User: The target is heptaprenyl pyrophosphate synthase subunit A from Macrococcus.

Target sequence: MSFYERFLNDIDQLKKRYPFFEMIQVNQDILAQTKLLDLDDQTKCAILAIDTSMRMQDMVDDSNKDRYVLSTDLLSALFYRYLASPFQQTQYQVLTECVARQNELKQLYSQSNDPVVKEKIDNIFVTPFMA

Starting nanobody, numbered sequentially along the chain: QVQLQESGGGLVQAGGSLRLSCAASGRAFSLLDMGWFRQAPGKEREFVATVLSLNGSIVYADFVKGRFTLSRDNAKNMVYLQMNSLKPEDTAVYYCGATYGYTLRVTVSSYDYWGQGTQVTVSS

Here is the predicted structure of the unmutated complex.
């Protein structure tokens, strides 16, 4: 079973347990890059969960707020579950720092419109693990 | 958009010293990793020293540890490389590089903004 099949099975279980849960399509560029990383499957699943959660957070508006806020909270919880089973301190530290830094870069991007900053935002959860 | 301008290169005898300067213009200077890289003829650009924005720490390549000192002046958006005890093998074009950093790792390929370079030549 590939890490992506594992991830989708876990998403199916969230949908069954929480009828309000919804998720956008996993970003296909991030999926392709994540496949190539020299990481275990749980860390790869964690990357998909947090990348998707952070992209959905950017899409919150008045029409979807109740569903998206709860759904992104569930994806973030799943992200931490992947990082805990088993706990890997380095992967945990890198990815949680990436979450904080992405928020800082999003604020910079909103003020500057610098396309280099945009690319860093878009790839932040895979870039630290590339050779 | 970040722009970088190096200065301070030149010709020096072995055992001598030079001080390189890099002026940065742009936004959010405190979020930038900034540092020095060098390229000798026929070689790839290599890391020399950088200051990491994430925690403010300074990282040196193994070959320059103890001879070179990196410093940063955030009020002036400047970084400096004090190079002491220079050797002929330090001869290279020295580039200031910058990136909006988000890890504690240093790789040349992660740097997005570059200056024009300044030549350092160390004669025997």
């Amino acid at each position: 079973m590939s890490f992506y099949e594992r991830f989708l099975n876990d998403i199916d279980q969230l949908k069954k347990r929480y009828p309000f849960f919804e998720m956008i399509q996993v970003n296909q560029d991030i999926l392709a890059q994540t496949k190539l990383l020299d990481l275990d499957d749980q860390t790869k699943c964690a990357i998909l969960a947090i990348d998707t959660s952070m992209r959905m957070q950017d899409m919150v508006d008045d029409s979807n707020k109740d569903r998206y806020v709860l759904s992104t909270d569930l994806l973030s919880a799943l992200f931490y579950r992947y990082l805990a089973s088993p706990f890997q301190q380095t992967q945990y530290q890198v990815l949680t720092e990436c979450v904080a830094r992405q928020n800082e870069l999003k604020q910079l991007y909103s003020q500057s419109n610098d396309p280099v900053v945009k690319e860093k935002i878009d790839n932040i959860f895979v870039t630290p693990f590339m050779a | 958009q970040v722009q970088l301008q190096e200065s301070g290169g030149g010709l020096v005898q072995a055992g001598g010293s030079l001080r390189l300067s890099c002026a940065a213009s742009g936004r959010a200077f405190s979020l930038l990793d900034m540092g020095w890289f060098r390229q000798a003829p026929g070689k790839e650009r290599e890391f020399v020293a950088t200051v990491l924005s994430l925690n403010g720490s300074i990282v040196y390549a193994d070959f320059v540890k103890g001879r070179f000192t990196l410093s940063r002046d955030n009020a002036k958006n400047m970084v400096y490389l004090q190079m002491n005890s220079l050797k002929p093998e330090d001869t290279a074009v020295y580039y200031c590089g910058a990136t909006y950093g988000y890890t504690l790792r240093v790789t040349v390929s992660s740097y997005d903004y570059w200056g024009q370079g300044t030549q350092v030549t160390v004669s025997s």

Expert: All structures here, and the effects of every sequence change, come from computer prediction rather than measurement.

User: The first candidate carries S110D in CDR3. Would you keep it or drop it?

Expert: Either way; predicted binding doesn't shift. The starting design has no reliable modelled pose, so its Ser110 has no known partner. The new aspartate only grazes the target's Lys120, perhaps too loosely for the opposite charges to help. The starting design remains the reference, meaning the best design so far.

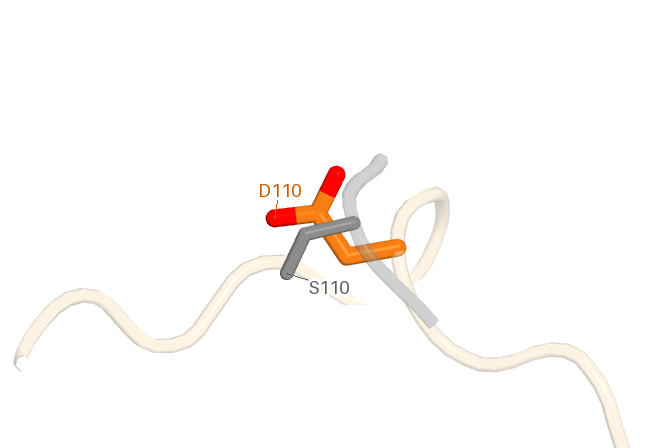
S110D, with no target residue near enough to draw; close-ups show the old side chain in gray, the new one in orange and target residues in blue. Here and below, any dashes link polar atoms that lie close in one sampled model; the text follows the consensus of the predictions, so the two can differ.

User: How would Y113F, also in CDR3, change the binder's engagement with the target?

Expert: It leaves predicted engagement about the same, so the reference stands. The mutation removes a hydroxyl and keeps the aromatic ring. Neither version settles into a dependable pose, so I can't say what either ring touches.

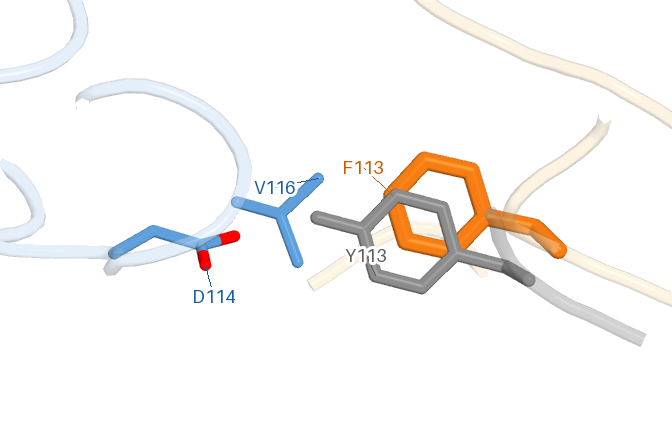
Y113F with the target's Asp114 and Val116.

User: True or false: the G101K candidate binds less tightly than the reference.

Expert: True, it is predicted to bind less tightly, and it is dropped. A flexible CDR3 glycine becomes a long, positively charged lysine. Either bulk or charge might be unwelcome, but the placement is too uncertain to tell.

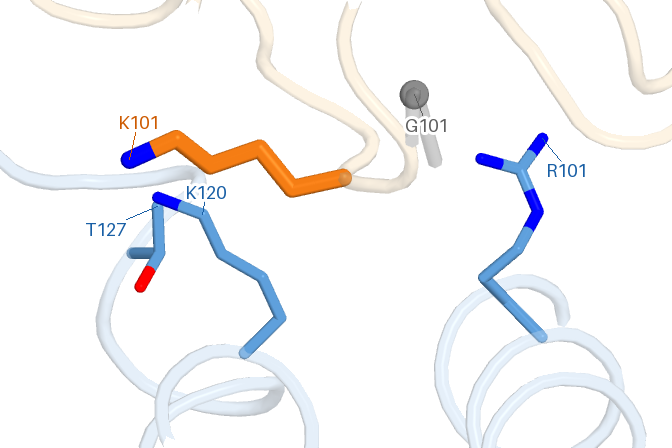
G101K with the target's Arg101, Lys120 and Thr127.

User: What's D112I likely to do to binding?

Expert: Likely diminish it, according to the prediction. CDR3 gives up a negative charge for a branched hydrocarbon. There are no trustworthy contacts before or after to explain the decline, and the reference keeps Asp112.

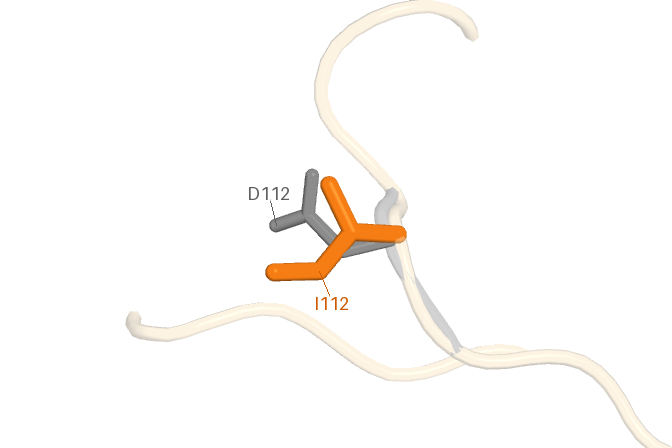
D112I, with the old binder laid onto the new pose and no target residue near enough to draw.

User: Could A28T in CDR1, together with Y100D and Y102F in CDR3, cost the binder some of its grip?

Expert: Yes, the modelled grip loosens, so none is kept. Binder position 28 grows a little, 100 trades a ring for an acid, and 102 loses a hydroxyl. With simultaneous changes and no settled pose, the blame can't be assigned.

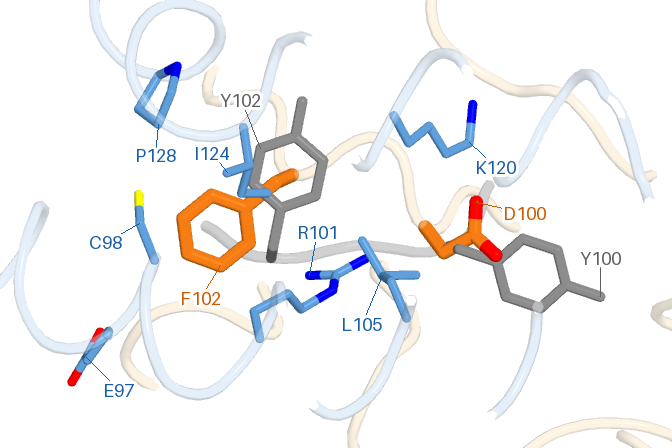
Y102F and Y100D amid target residues including Arg101, Leu105, Lys120 and Pro128.

User: Would you keep the T103G candidate or drop it?

Expert: Either way; computed binding barely moves, and the reference is unchanged. Removing this CDR3 side chain should make the loop more flexible, but the binder still finds no convincing position on the target.

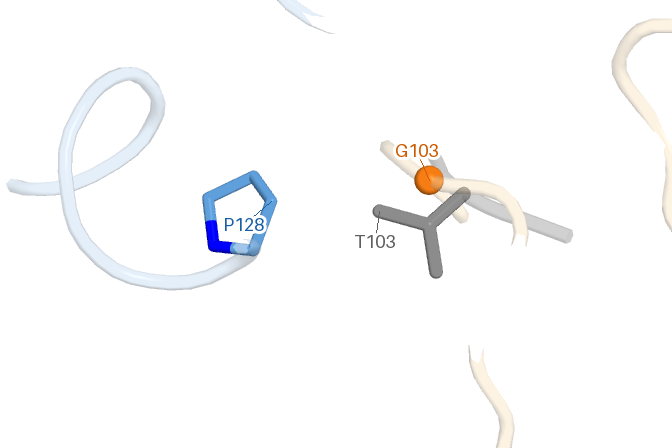
T103G with the target's Pro128.

User: How would Y100F, Y102H and S110D together change engagement?

Expert: They weaken predicted engagement and are discarded. S110D was neutral alone, which casts suspicion on the two CDR3 tyrosine replacements, one removing a hydroxyl and the other bringing a smaller, more polar ring. The pose stays unresolved, and neither can be singled out.

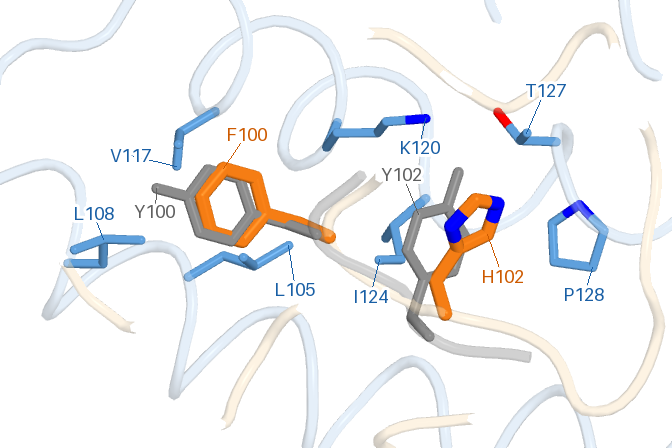
Y102H and Y100F amid target residues including Leu105, Leu108, Lys120 and Pro128.

User: True or false: the D112V candidate binds less tightly than the reference.

Expert: True, predicted binding is weaker, so Asp112 stays in the binder. Valine is smaller than isoleucine and also loses out. That suggests the missing acid matters more than the size of its replacement, though no reliable contacts confirm it.

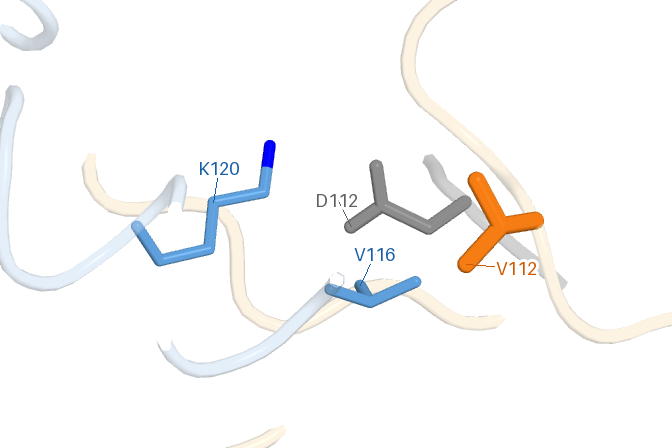
D112V with the target's Val116 and Lys120.

User: What's Y100N likely to do to binding?

Expert: Likely diminish it, going by the model, so it isn't adopted. This time the binder's Tyr100 changes alone. Asparagine can form hydrogen bonds but lacks the ring's broad packing surface, a plausible loss that the uncertain pose leaves unverified.

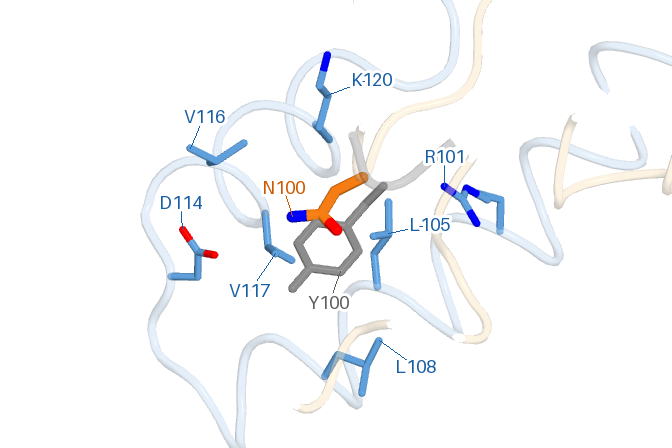
Y100N amid target residues including Arg101, Leu105, Leu108 and Val117.

User: Could Y102E cost the binder some of its grip?

Expert: No, the predicted grip stays roughly as before, and so does the reference. Neither design has a credible pose. Still, tolerating an acid in place of a ring hints that the binder's Tyr102 contributes little.

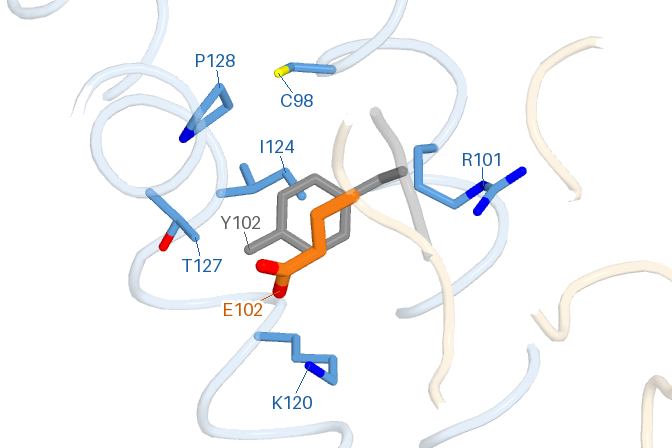
Y102E amid target residues including Arg101, Lys120, Thr127 and Pro128.

User: Would you keep the D112F candidate or drop it?

Expert: Drop it; predicted binding suffers, again without a dependable pose. Valine, isoleucine and phenylalanine all fall short at binder position 112. They differ in shape but are all nonpolar, so I infer that aspartate's charge or polarity is useful there.

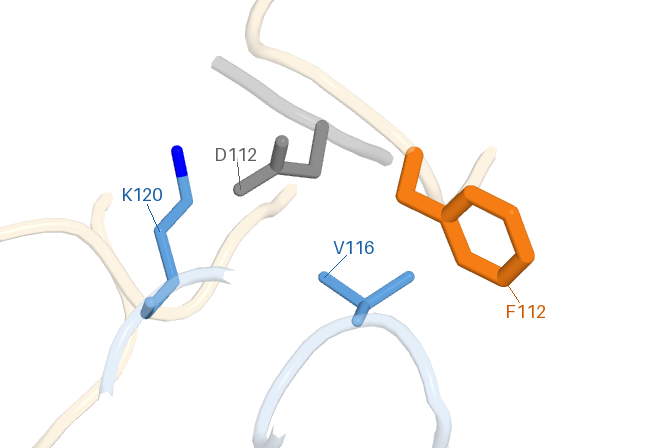
D112F with the target's Val116 and Lys120.

User: How would S53R in CDR2 change engagement?

Expert: It strengthens predicted engagement, and this candidate becomes the reference. The serine version had no reliable pose, whereas this one can be placed on the target. Oddly, the binder's new Arg53 lies close to the target's Arg101, and their positive charges should repel. That contact doesn't explain the gain.

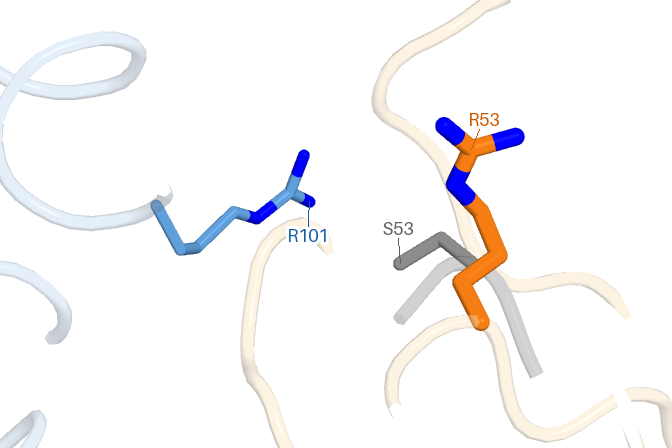
S53R with the target's Arg101, the old binder laid onto the new pose.

User: True or false: combining R53T and L54I in CDR2 with G101V in CDR3 gives looser binding than the reference.

Expert: False; it is predicted to bind more tightly, and all three mutations pass into the new reference. The binder's Thr53 hydrogen-bonds to the target's Arg101, replacing the like-charge pairing. Leu54 lay against the target's Val94 and Glu97, while Ile54 rests on Gln93 and Val94. The binder's Gly101 only brushed the target's Arg101 and Lys120, but valine nestles against Lys120, Ile124, Thr127 and Pro128, a largely nonpolar surface that suits it.

Nearby CDR3 residues adjust too. Leu104 trades its packing on the target's Pro128 for a backbone-to-backbone hydrogen bond with it and packs against Phe129. The binder's Thr103 meets the target's Thr127, and Tyr102 leaves the target's Arg101. Relieved repulsion and added packing could both help, but their shares can't be separated.

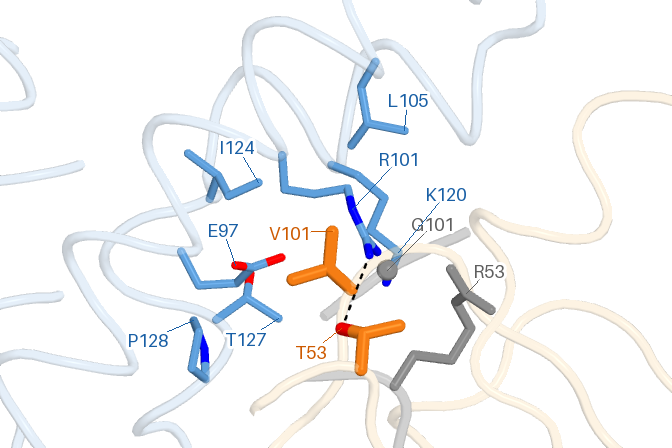
G101V and R53T amid target residues including Arg101, Lys120, Ile124, Thr127 and Pro128.

User: What are A28T, T53S and L104G together likely to do to binding?

Expert: Likely diminish it sharply; the prediction no longer finds a reliable pose, and the candidate is dropped. In the reference, CDR1's Ala28 rests on the target's Leu108, and CDR2's Thr53 bonds to the target's Arg101. CDR3's Leu104 lies against the target's Val94 and Phe129 while its backbone bonds to Pro128. Glycine erases that hydrophobic side chain and loosens the backbone, making it a natural suspect, but the other mutations also alter contact points.

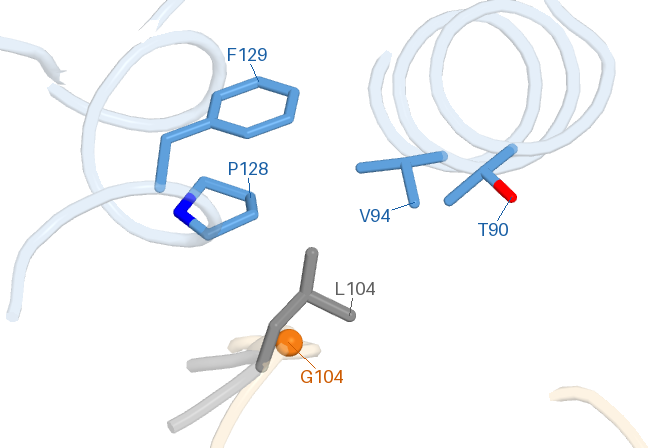
L104G with the target's Thr90, Val94, Pro128 and Phe129.

User: Could Y102G cost the binder some of its grip?

Expert: No, the modelled grip tightens greatly, making this the new reference. The binder's Tyr102 only skimmed the target's Val94, Thr127 and Pro128, and glycine still just skims the last two. The gains appear elsewhere. The binder's Thr53 backbone now bonds to the target's Arg101, while its Thr99 side chain and Val101 backbone bond to Lys120. Ile54 lets go of the target's Gln93, and Thr103 of Thr127.

Glutamate at binder position 102 made little difference, albeit in the starting design, so losing the ring may not be the whole story. Glycine's tiny size and backbone freedom may let CDR3 seat better.

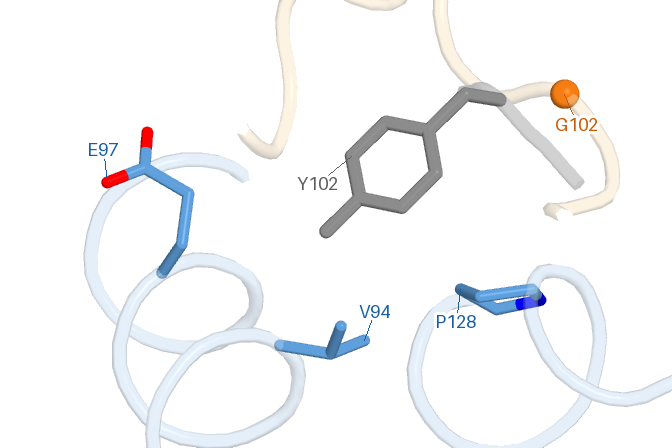
Y102G with the target's Val94, Glu97 and Pro128.

User: Would you keep the V101W candidate or drop it?

Expert: Drop it; predicted binding suffers badly. Tryptophan retains valine's packing on the target's Lys120, Ile124, Thr127 and Pro128, along with the backbone bond to Lys120. It also reaches the target's Glu97, Cys98 and Arg101 and hydrogen-bonds to the backbone of Ile124. However, the binder's Thr53 loses its backbone bond to that arginine.

The large ring may crowd the site, so touching more residues need not mean fitting better. Lysine also fared poorly here in the starting design, consistent with a preference for something compact.

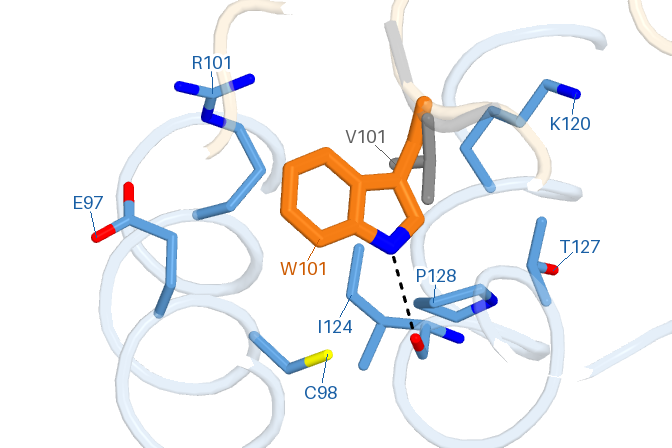
V101W amid target residues including Glu97, Cys98, Arg101, Lys120 and Ile124.

User: How would Y100I change engagement?

Expert: It weakens predicted engagement severely, so the reference keeps Tyr100. That tyrosine spreads across the target's Leu105, Leu108 and Val117, and its backbone bonds to the target's Arg101. Isoleucine packs only against Leu105 and Lys120 and loses the bond. The binder's Thr99 also loses its hydrogen bond to Lys120, its Val101 leaves Pro128, and its Asp112 leaves Val116.

Being hydrophobic seems insufficient here. The ring's reach probably helps hold the whole loop in place, which would also fit the decline with asparagine.

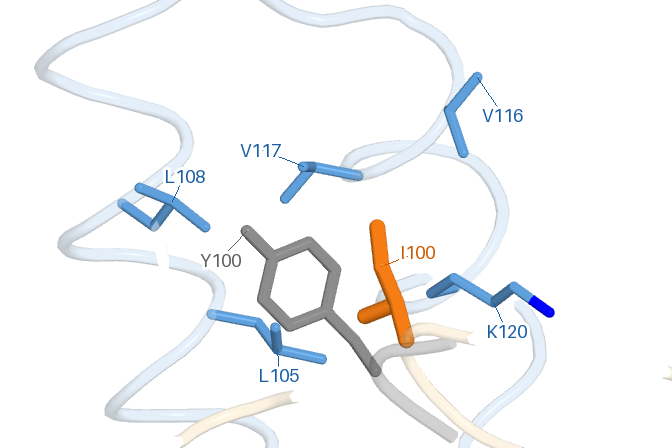
Y100I with the target's Leu105, Leu108, Val116, Val117 and Lys120.

User: True or false: the R27S candidate binds less tightly than the reference.

Expert: False; predicted binding is roughly equal, and the reference stays. Arg27 in CDR1 leans on the target's Leu108 and hydrogen-bonds to Gln111, whereas serine hardly reaches Leu108 and loses the bond. Those contacts seem dispensable, perhaps because a long, flexible side chain gains little by being pinned down.

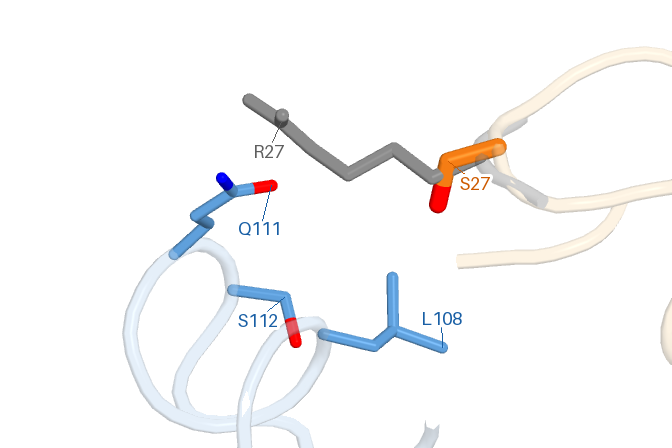
R27S with the target's Leu108, Gln111 and Ser112.

User: Which design comes out best overall?

Expert: The Y102G candidate, which differs from the start by S53T, L54I, G101V and Y102G. Its predicted binding is far better than the starting design's, and its interface is modelled with confidence.

Final sequence: QVQLQESGGGLVQAGGSLRLSCAASGRAFSLLDMGWFRQAPGKEREFVATVLTINGSIVYADFVKGRFTLSRDNAKNMVYLQMNSLKPEDTAVYYCGATYVGTLRVTVSSYDYWGQGTQVTVSS

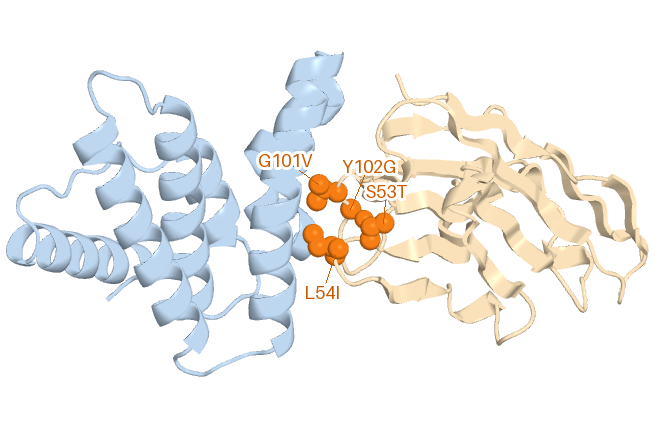
The whole final complex, with the target in pale blue, the binder in pale orange and side chains that differ from the start as orange spheres.

User: What does this target want from a binder?

Expert: The predictions favor a binder that gives polar partners to the target's Arg101 and Lys120 and covers the nonpolar helical surface around them. That arginine bonds to the backbones of the binder's Leu31, Thr53 and Tyr100, and to Thr53's hydroxyl, so a small polar residue suits position 53. The lysine bonds to the binder's Thr99 and the backbones of Val101 and Ser110. It also forms a salt bridge with Asp112, which may explain the preference for an acid there.

For packing, the models favor tyrosine at binder position 100, over the target's Leu105, Leu108 and Val117, and a compact hydrophobic residue at 101, against Ile124, Thr127 and Pro128. Glycine at 102 appears to let these settle. The binder's Leu104 covers the target's Val94, Pro128 and Phe129, and Ile54 now rests on Glu97 and Cys98, though neither position is tested alone. The side chain at binder position 27 looks negotiable.

The predictions argue against shrinking the binder's Tyr100, putting a bulky or long charged residue at 101, restoring tyrosine at 102, or making 112 nonpolar. They also counsel against changing Ala28, Thr53 and Leu104 together, and favor a compact fit that preserves the hydrogen bonds over simply adding contacts.